# Side-chain edits to a minibinder against a DUF4316 domain-containing protein

The target is a DUF4316 domain-containing protein from Oscillospiraceae.

Target sequence: MMQDVLERFFAAENNVYLILQLKDGPETADVRFEPFARLEQMGSAPNLDHYEAVYFANTPAYFYGMSNAEALEELYLTFNLKRPPDFRGHSLSVSDVVVLNREGQAGAFYVDRIGFKELPGFLEQMKEAARPQKSVAAQIKQAKEAAPKVKTKKHKERDAR

Starting minibinder sequence: MREERRRRAEELFARYDALFDYFKERYRRSGGTDRELADIASDIGSFLMFNYQAYVQDPDYDLDYLEETVQDAEAAKAAQ

This is the structural model for those sequences.
């Protein structure tokens, strides 16, 4: 599921990218296709729980040496002008998140109306979601107070970096 | 000439914006579940972003190509 994809993404030895899109449904309909400034007006921020992974691939070799901005623009070109035969039903669009992991450095980027906006908080949500749940004993100790509904809704505020 | 090109480009982008907003609104009215509308809106939004960036970086950007893509998107709207 998502945890497995994220674990593979962060553990990759090759340069990789991941595309996330909002899930369908009423919980996300009002924010899908909205520029980042609109999310801010709504008091919202991108939340990993509302996204699904739709494409995961190695970056092509010719990306070597590109800045993140250049790589993101090239991915946009790839999916809008070259339309590779194996990439169906997943156009990059406003509200998508593109994540790069290249040369040991990862970054998450919101596809804005014009350009891209870096999302360090979203990246931290991804890193936390990729972690195995090996501290079960610690979680059991704290679970006796459990009202666990808020865990995913509040991670972005804790992860400000 | 240069002013004429700029006005033509602005008009084409405004037509694209209107198409994007139209399909975005229909997607919302579906309760966020109509995948075909989402695919159409995604394609329009992606081409809008790409073409705008190309236009601002290249004053000789092919406006005939841009108009062709707008016309294709308008034809898709008429087929709905």
């Amino acid at each position: 599921m998502m945890q497995d994809v994220l674990e593979r993404f962060f553990a990759a030895e090759n340069n990789v990218y991941l595309i996330l899109q909002l899930k369908d449904g009423p919980e996300t309909a009002d924010v899908r296709f909205e520029p980042f400034a609109r999310l801010e007006q709504m008091g919202s921020a991108p939340n990993l729980d509302h996204y699904e992974a739709v494409y995961f691939a190695n970056t092509p070799a010719y990306f070597y040496g590109m800045s993140n901005a250049e790589a993101l623009e090239e991915l946009y070109l790839t999916f809008n002008l070259k339309r590779p035969p194996d990439f169906r039903g997943h156009s990059l669009s406003v509200s998508d998140v593109v994540v790069l992991n290249r040369e040991g450095q990862a970054g998450a980027f919101y596809v804005d109306r014009i350009g891209f906006k870096e999302l360090p908080g979203f990246l931290e949500q991804m890193k936390e979601a990729a972690r195995p749940q090996k501290s079960v004993a610690a979680q059991i100790k704290q679970a006796k107070e459990a009202a666990p509904k808020v865990k995913t809704k509040k991670h972005k505020e804790r992860d400000a970096r | 000439m240069r002013e004429e090109r700029r006005r033509r480009a602005e008009e084409l982008f405004a037509r694209y914006d209107a198409l994007f907003d139209y399909f975005k609104e229909r997607y919302r009215r579906s309760g966020g579940t109509d995948r075909e509308l989402a695919d159409i809106a995604s394609d329009i939004g992606s081409f809008l972003m790409f073409n705008y960036q190309a236009y601002v970086q290249d004053p000789d950007y092919d406006l005939d190509y841009l108009e062709e893509t707008v016309q294709d998107a308008e034809a898709a709207k008429a087929a709905q």

All structures and binding effects described here are computed predictions, not experimental measurements.

## Step 1: Asp43 to Ser

Changing Asp43 to Ser, in the binder's second helix, leaves predicted binding about the same. The aspartate hydrogen-bonds to target Ser91, which the serine only grazes. Binder Ser42 picks up a bond to Ser91, perhaps compensating. The starting design remains the parent, the best design so far, on which each edit is made.

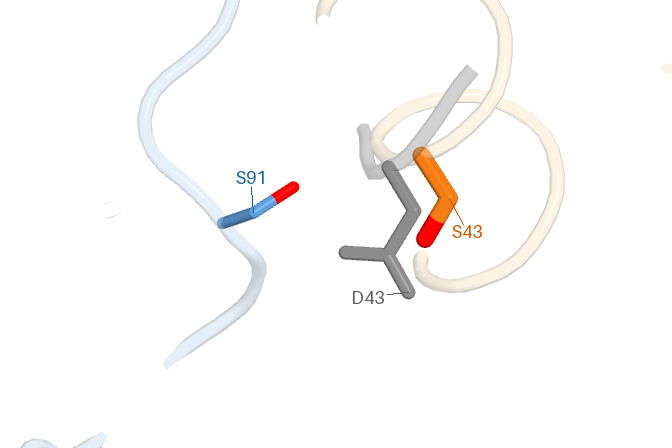
Asp43 to Ser beside target Ser91, with the old side chain gray, the new one orange and target residues blue. Throughout, dashed lines are the polar contacts of just the one model drawn; a bond that most other predictions lack is treated as absent in the text.

## Step 2: Met1 to Gly

Met1 to Gly has no appreciable predicted effect and is not kept. Neither residue, at the binder's N-terminus, makes lasting contact with the target.

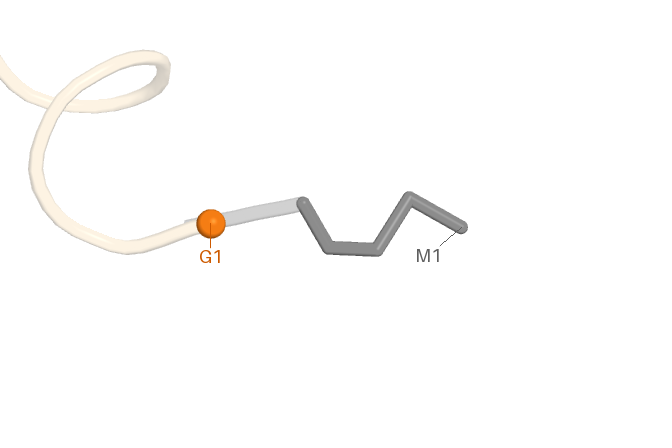
Met1 to Gly, with no target residue near enough to draw.

## Step 3: Gly32 to Arg

With Gly32 changed to Arg, the design is far less likely to bind, by the model, and the parent stands. This glycine, in the loop between the binder's helices, forms a backbone-to-backbone hydrogen bond with target Gly25. The variant cannot be placed reliably, so its contacts are unknown. The close approach may require glycine's small size or backbone freedom.

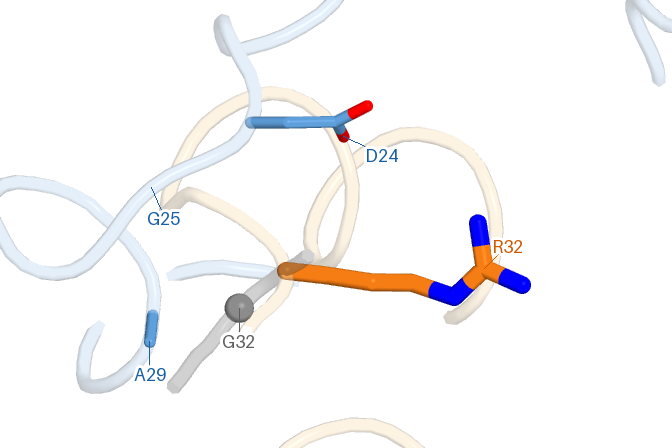
Gly32 to Arg, laid onto the parent's pose, near target Asp24, Gly25 and Ala29.

## Step 4: Leu48 to Phe

Leu48 to Phe is expected to give a stronger binder, and the variant becomes the parent. From the second helix, leucine only brushes target Arg113, whereas phenylalanine rests against both Arg113 and Ile114. The larger ring probably covers surface that leucine cannot reach.

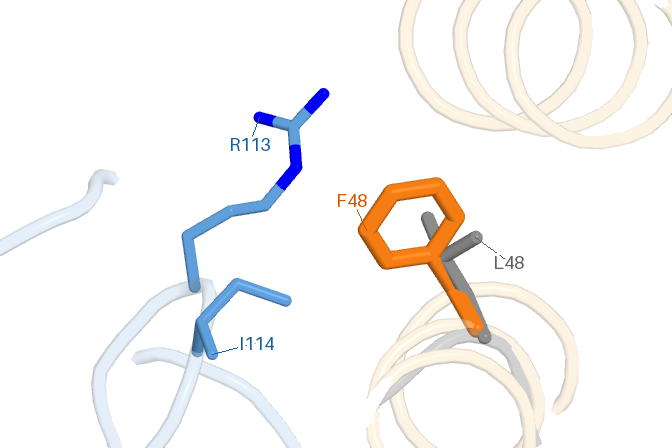
Leu48 to Phe beside target Arg113 and Ile114.

## Step 5: Arg28 to Met and Ser46 to Arg

The predicted effect of Arg28 to Met together with Ser46 to Arg is negative, and both are dropped. In the first helix, methionine preserves contact with target Ala29 and Asp30 but loses the salt bridge to Glu34 and hydrogen bonds to the Ala29 and Arg32 backbone. In the second, Ser46 touches target Tyr76 and hydrogen-bonds to it and Asn80, while arginine engages only Asn80. This step cannot apportion the loss.

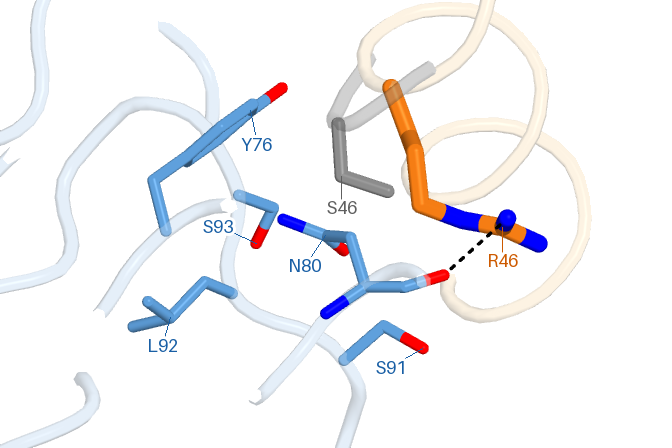
Ser46 to Arg among target Tyr76, Asn80, Ser91, Leu92 and Ser93.

## Step 6: Met49 to Phe

Met49 to Phe makes the design more likely to bind, by the model, and is carried forward. Both side chains reach from the second helix to target Tyr76, Ile114, Gly115 and Phe116, so the rigid ring may simply fill this hydrophobic site better. Elsewhere, binder Ala38 meets target Phe33, and hydrogen bonds appear from binder Ser42 and Gln53 to the target's Ser91 backbone and Glu73, respectively.

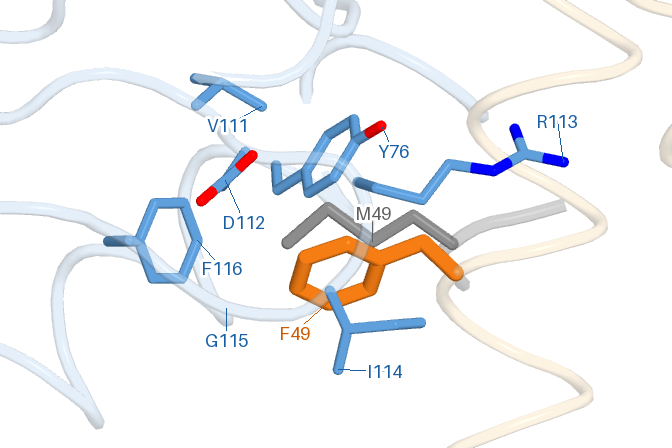
Met49 to Phe with target Tyr76 and the stretch from Val111 to Phe116.

## Step 7: Phe20 to Lys

Phe20 to Lys is expected to yield a much weaker binder and is discarded. The first-helix phenylalanine lies against target Phe33, while lysine finds no stable partner. The salt bridge from binder Arg28 to target Glu34 also goes, as does the bond from binder Gln53 to target Glu73. A charged, flexible chain is apparently a poor substitute for this aromatic contact.

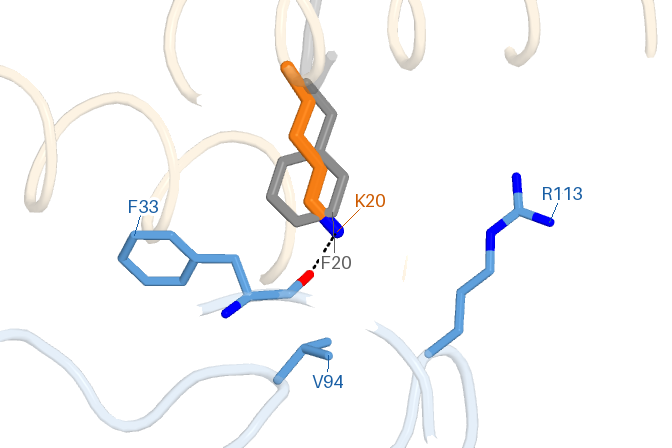
Phe20 to Lys near target Phe33, Val94 and Arg113.

## Step 8: Phe48 to Gln

For Phe48 to Gln the predicted effect is negative, so phenylalanine stays. Glutamine hydrogen-bonds to target Arg113 but gives up the ring's packing against Arg113 and Ile114. As in step 4, broad nonpolar coverage seems to be what this position rewards.

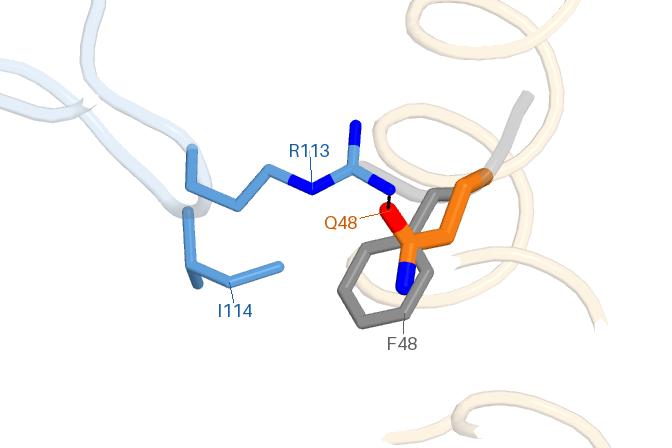
Phe48 to Gln beside target Arg113 and Ile114.

## Step 9: Ser42 to Ala and Phe50 to Leu

Combining Ser42 to Ala with Phe50 to Leu, both in the second helix, has a positive predicted effect and gives a new parent. Ala42 loses serine's bond to the target Ser91 backbone, but nestles against Phe33, His90 and Ser91 and bonds through its own backbone to Ser93. Leu50 retains target Tyr76 and Leu77 while releasing Asn80.

Binder Phe20 now reaches target Val94 and the backbone of binder Ser46 bonds to target Ser93, although binder Gln53 loses its bond to target Glu73. The smaller residues may let the helix seat more closely, but neither edit can be credited alone.

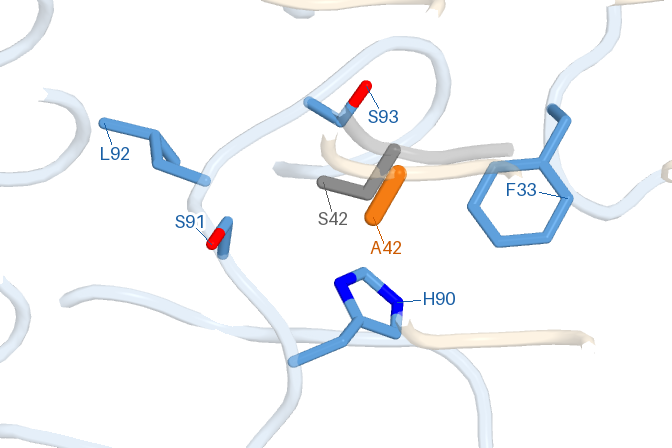
Ser42 to Ala with target Phe33, His90, Ser91, Leu92 and Ser93.

## Step 10: Arg35 to Lys

Arg35 to Lys is essentially neutral in the model and is not adopted. Early in the second helix, either residue forms a salt bridge with target Asp24. Lysine avoids arginine's proximity to the like-charged target Arg32, with no evident benefit.

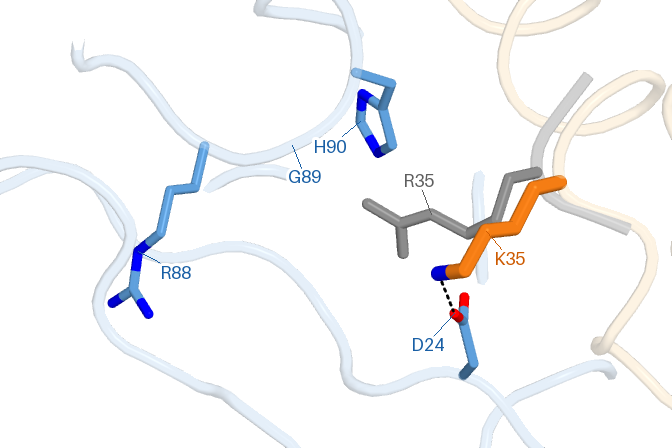
Arg35 to Lys near target Asp24, Arg88, Gly89 and His90.

## Step 11: Arg28 to Asn

Predicted binding holds steady when Arg28 changes to Asn, and the parent is retained. Asparagine still touches target Ala29 and Asp30 but lacks arginine's hydrogen bonds to the target backbone and its salt bridge to Glu34. Those interactions appear dispensable here. This casts suspicion on Ser46 to Arg in step 5, although methionine at 28 is never tested alone.

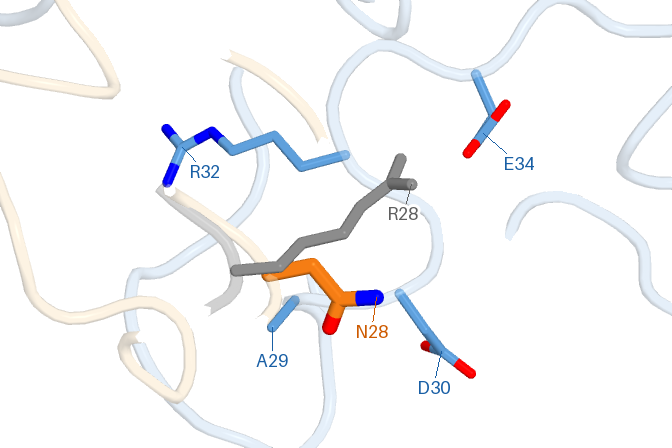
Arg28 to Asn near target Ala29, Asp30, Arg32 and Glu34.

## Step 12: Lys24 to Asn

A weaker binder is expected from Lys24 to Asn, which is set aside. The first-helix lysine lies along target Phe33 and Glu34 and forms a salt bridge with the latter; asparagine keeps only Phe33. Binder Phe20 also loses target Val94, and binder Ser46 its bond to target Ser93. This salt bridge seems to matter more than the one from Arg28.

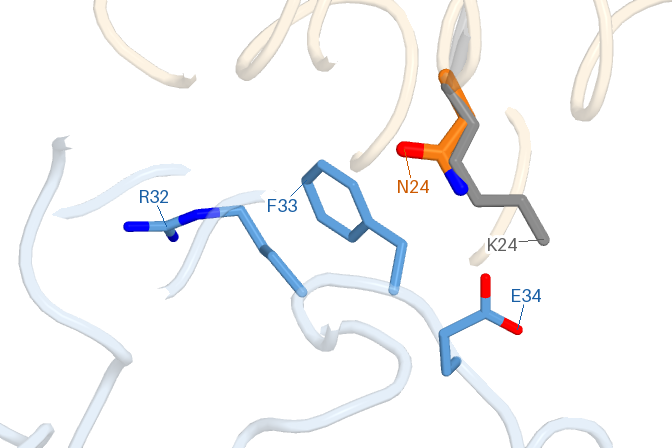
Lys24 to Asn beside target Arg32, Phe33 and Glu34.

## Step 13: Arg35 to Lys and Tyr52 to Arg

Pairing Arg35 to Lys with Tyr52 to Arg leaves the design less likely to bind, by the model, and neither is kept. Lys35 maintains the bridge to target Asp24 and is neutral alone, which implicates position 52 in the second helix. Arginine there still touches target Ile114, but probably suits it less well than an aromatic ring. The backbone bonds from binder Ala42 and Ser46 to target Ser93 also disappear.

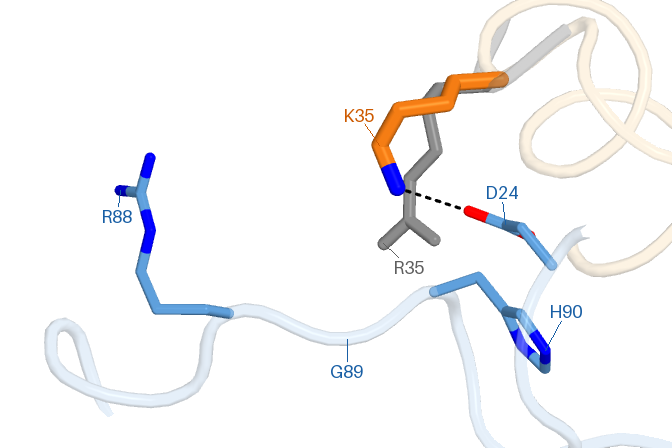
Arg35 to Lys, part of the paired edit, near target Asp24, Arg88, Gly89 and His90.

## Step 14: Tyr27 to Trp and Tyr52 to Leu

The predicted effect of Tyr27 to Trp with Tyr52 to Leu is strongly negative, so the parent stands. In the first helix, tryptophan spreads over target Ala29, Arg32 and Phe33 but loses tyrosine's hydrogen bond to Arg32. Leu52 still meets target Ile114. Binder Phe20, Lys24 and Arg28 each lose some packing, suggesting a disturbed first helix, though either edit could be responsible.

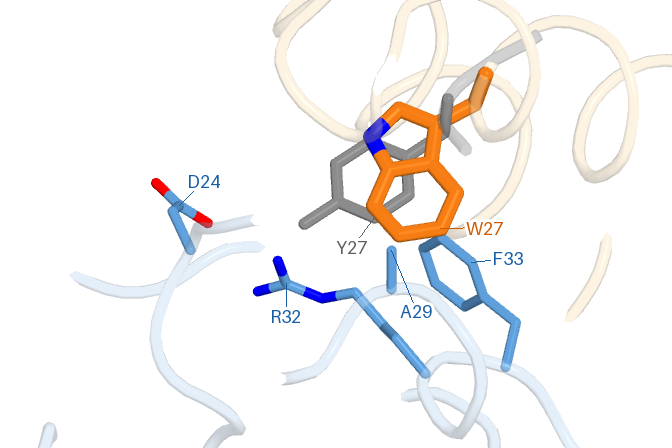
Tyr27 to Trp near target Asp24, Ala29, Arg32 and Phe33.

## Step 15: Lys24 to Asp

Lys24 to Asp is expected to produce a far weaker binder and is rejected. Like asparagine, aspartate retains target Phe33 and loses the bridge to Glu34, and contacts with target Ala29, Ser93 and Val94 lapse elsewhere. Placing a negative charge near Glu34 plausibly explains why the penalty exceeds that of the neutral amide.

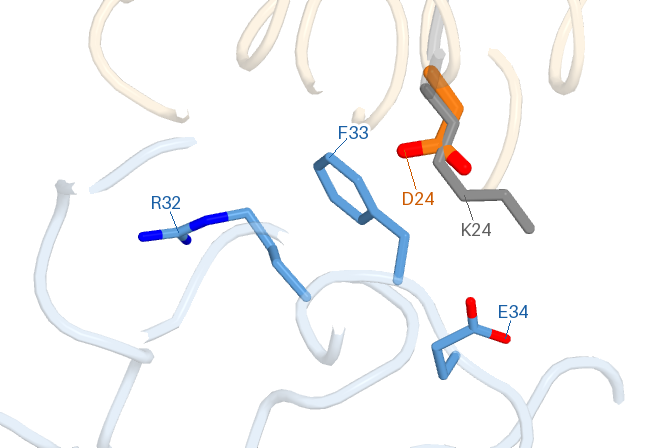
Lys24 to Asp beside target Arg32, Phe33 and Glu34.

## Step 16: Gly45 to Ser

Gly45 to Ser makes little predicted difference and is not carried forward. The second-helix glycine only skims target Tyr76, Ser93 and Arg113, while serine presses against Ser93 and hydrogen-bonds to the Val94 backbone. The loss of backbone bonds from binder Ala42 and Ser46 to target Ser93 may cancel that gain.

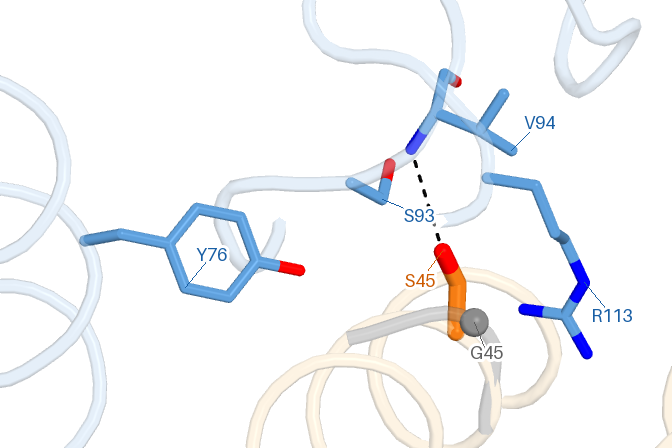
Gly45 to Ser among target Tyr76, Ser93, Val94 and Arg113.

## Step 17: Ala41 to Asn

By the model, Ala41 to Asn is much less likely to bind, and it is not kept. The second-helix alanine sits against target Phe33. Asparagine touches Phe33 and hydrogen-bonds to Glu34, but with the binder in a different pose. The larger polar side chain probably does not fit the original arrangement.

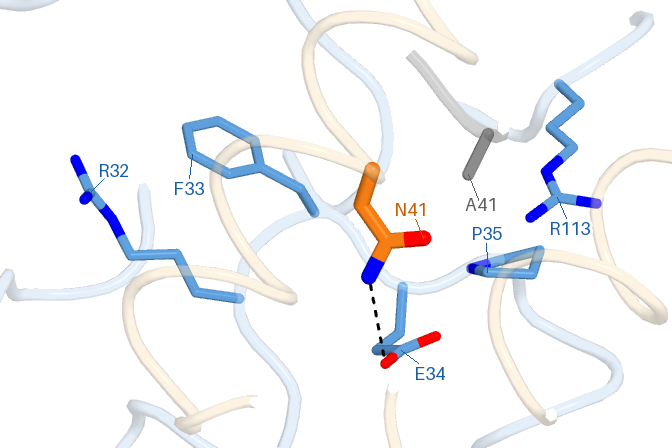
Ala41 to Asn, with the parent laid onto the variant's pose, near target Arg32, Phe33, Glu34, Pro35 and Arg113.

## The final design

The best design comes from step 9 and carries Ser42 to Ala, Leu48 to Phe, Met49 to Phe and Phe50 to Leu. It is expected to be a far stronger binder than the starting design, and its interface is modelled with confidence.

Final sequence: MREERRRRAEELFARYDALFDYFKERYRRSGGTDRELADIAADIGSFFFLNYQAYVQDPDYDLDYLEETVQDAEAAKAAQ

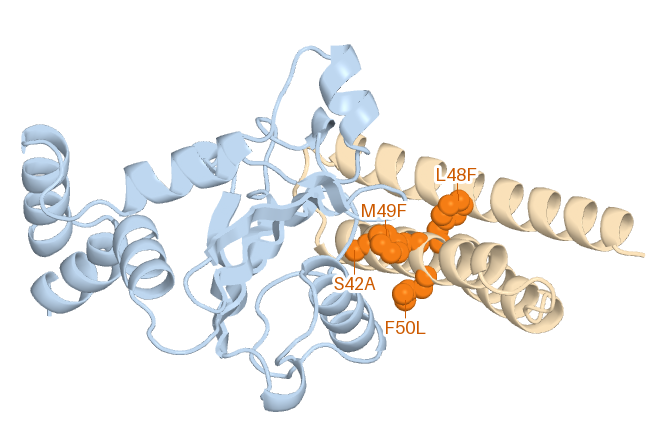
The final complex, with the target pale blue, the binder pale orange and side chains that differ from the start as orange spheres.

## What the target wants from a binder

The predictions favor nonpolar coverage of two target regions. Around Tyr76 and Arg113 to Phe116, they prefer phenylalanine at binder positions 48 and 49, supported by Leu50 and Tyr52. Around target Phe33, they favor an aromatic residue at binder position 20 and small ones at 41 and 42, although the evidence for Ala42, Leu50 and Tyr52 comes from paired edits.

Among polar contacts, the model favors binder Lys24 opposite target Glu34, and glycine at binder position 32 against target Gly25. Binder position 35 accepts arginine or lysine opposite target Asp24, and positions 28, 43 and 45 tolerate the small polar residues tried alone. Binder Tyr27 and Ser46 are best left in place, since the paired edits replacing them are predicted to hurt.

The changes to avoid in the binder, by these predictions, are a long charged side chain at 32, a larger polar one at 41, loss or reversal of the charge at 24, and polar replacements for the rings at 20, 48 and probably 52.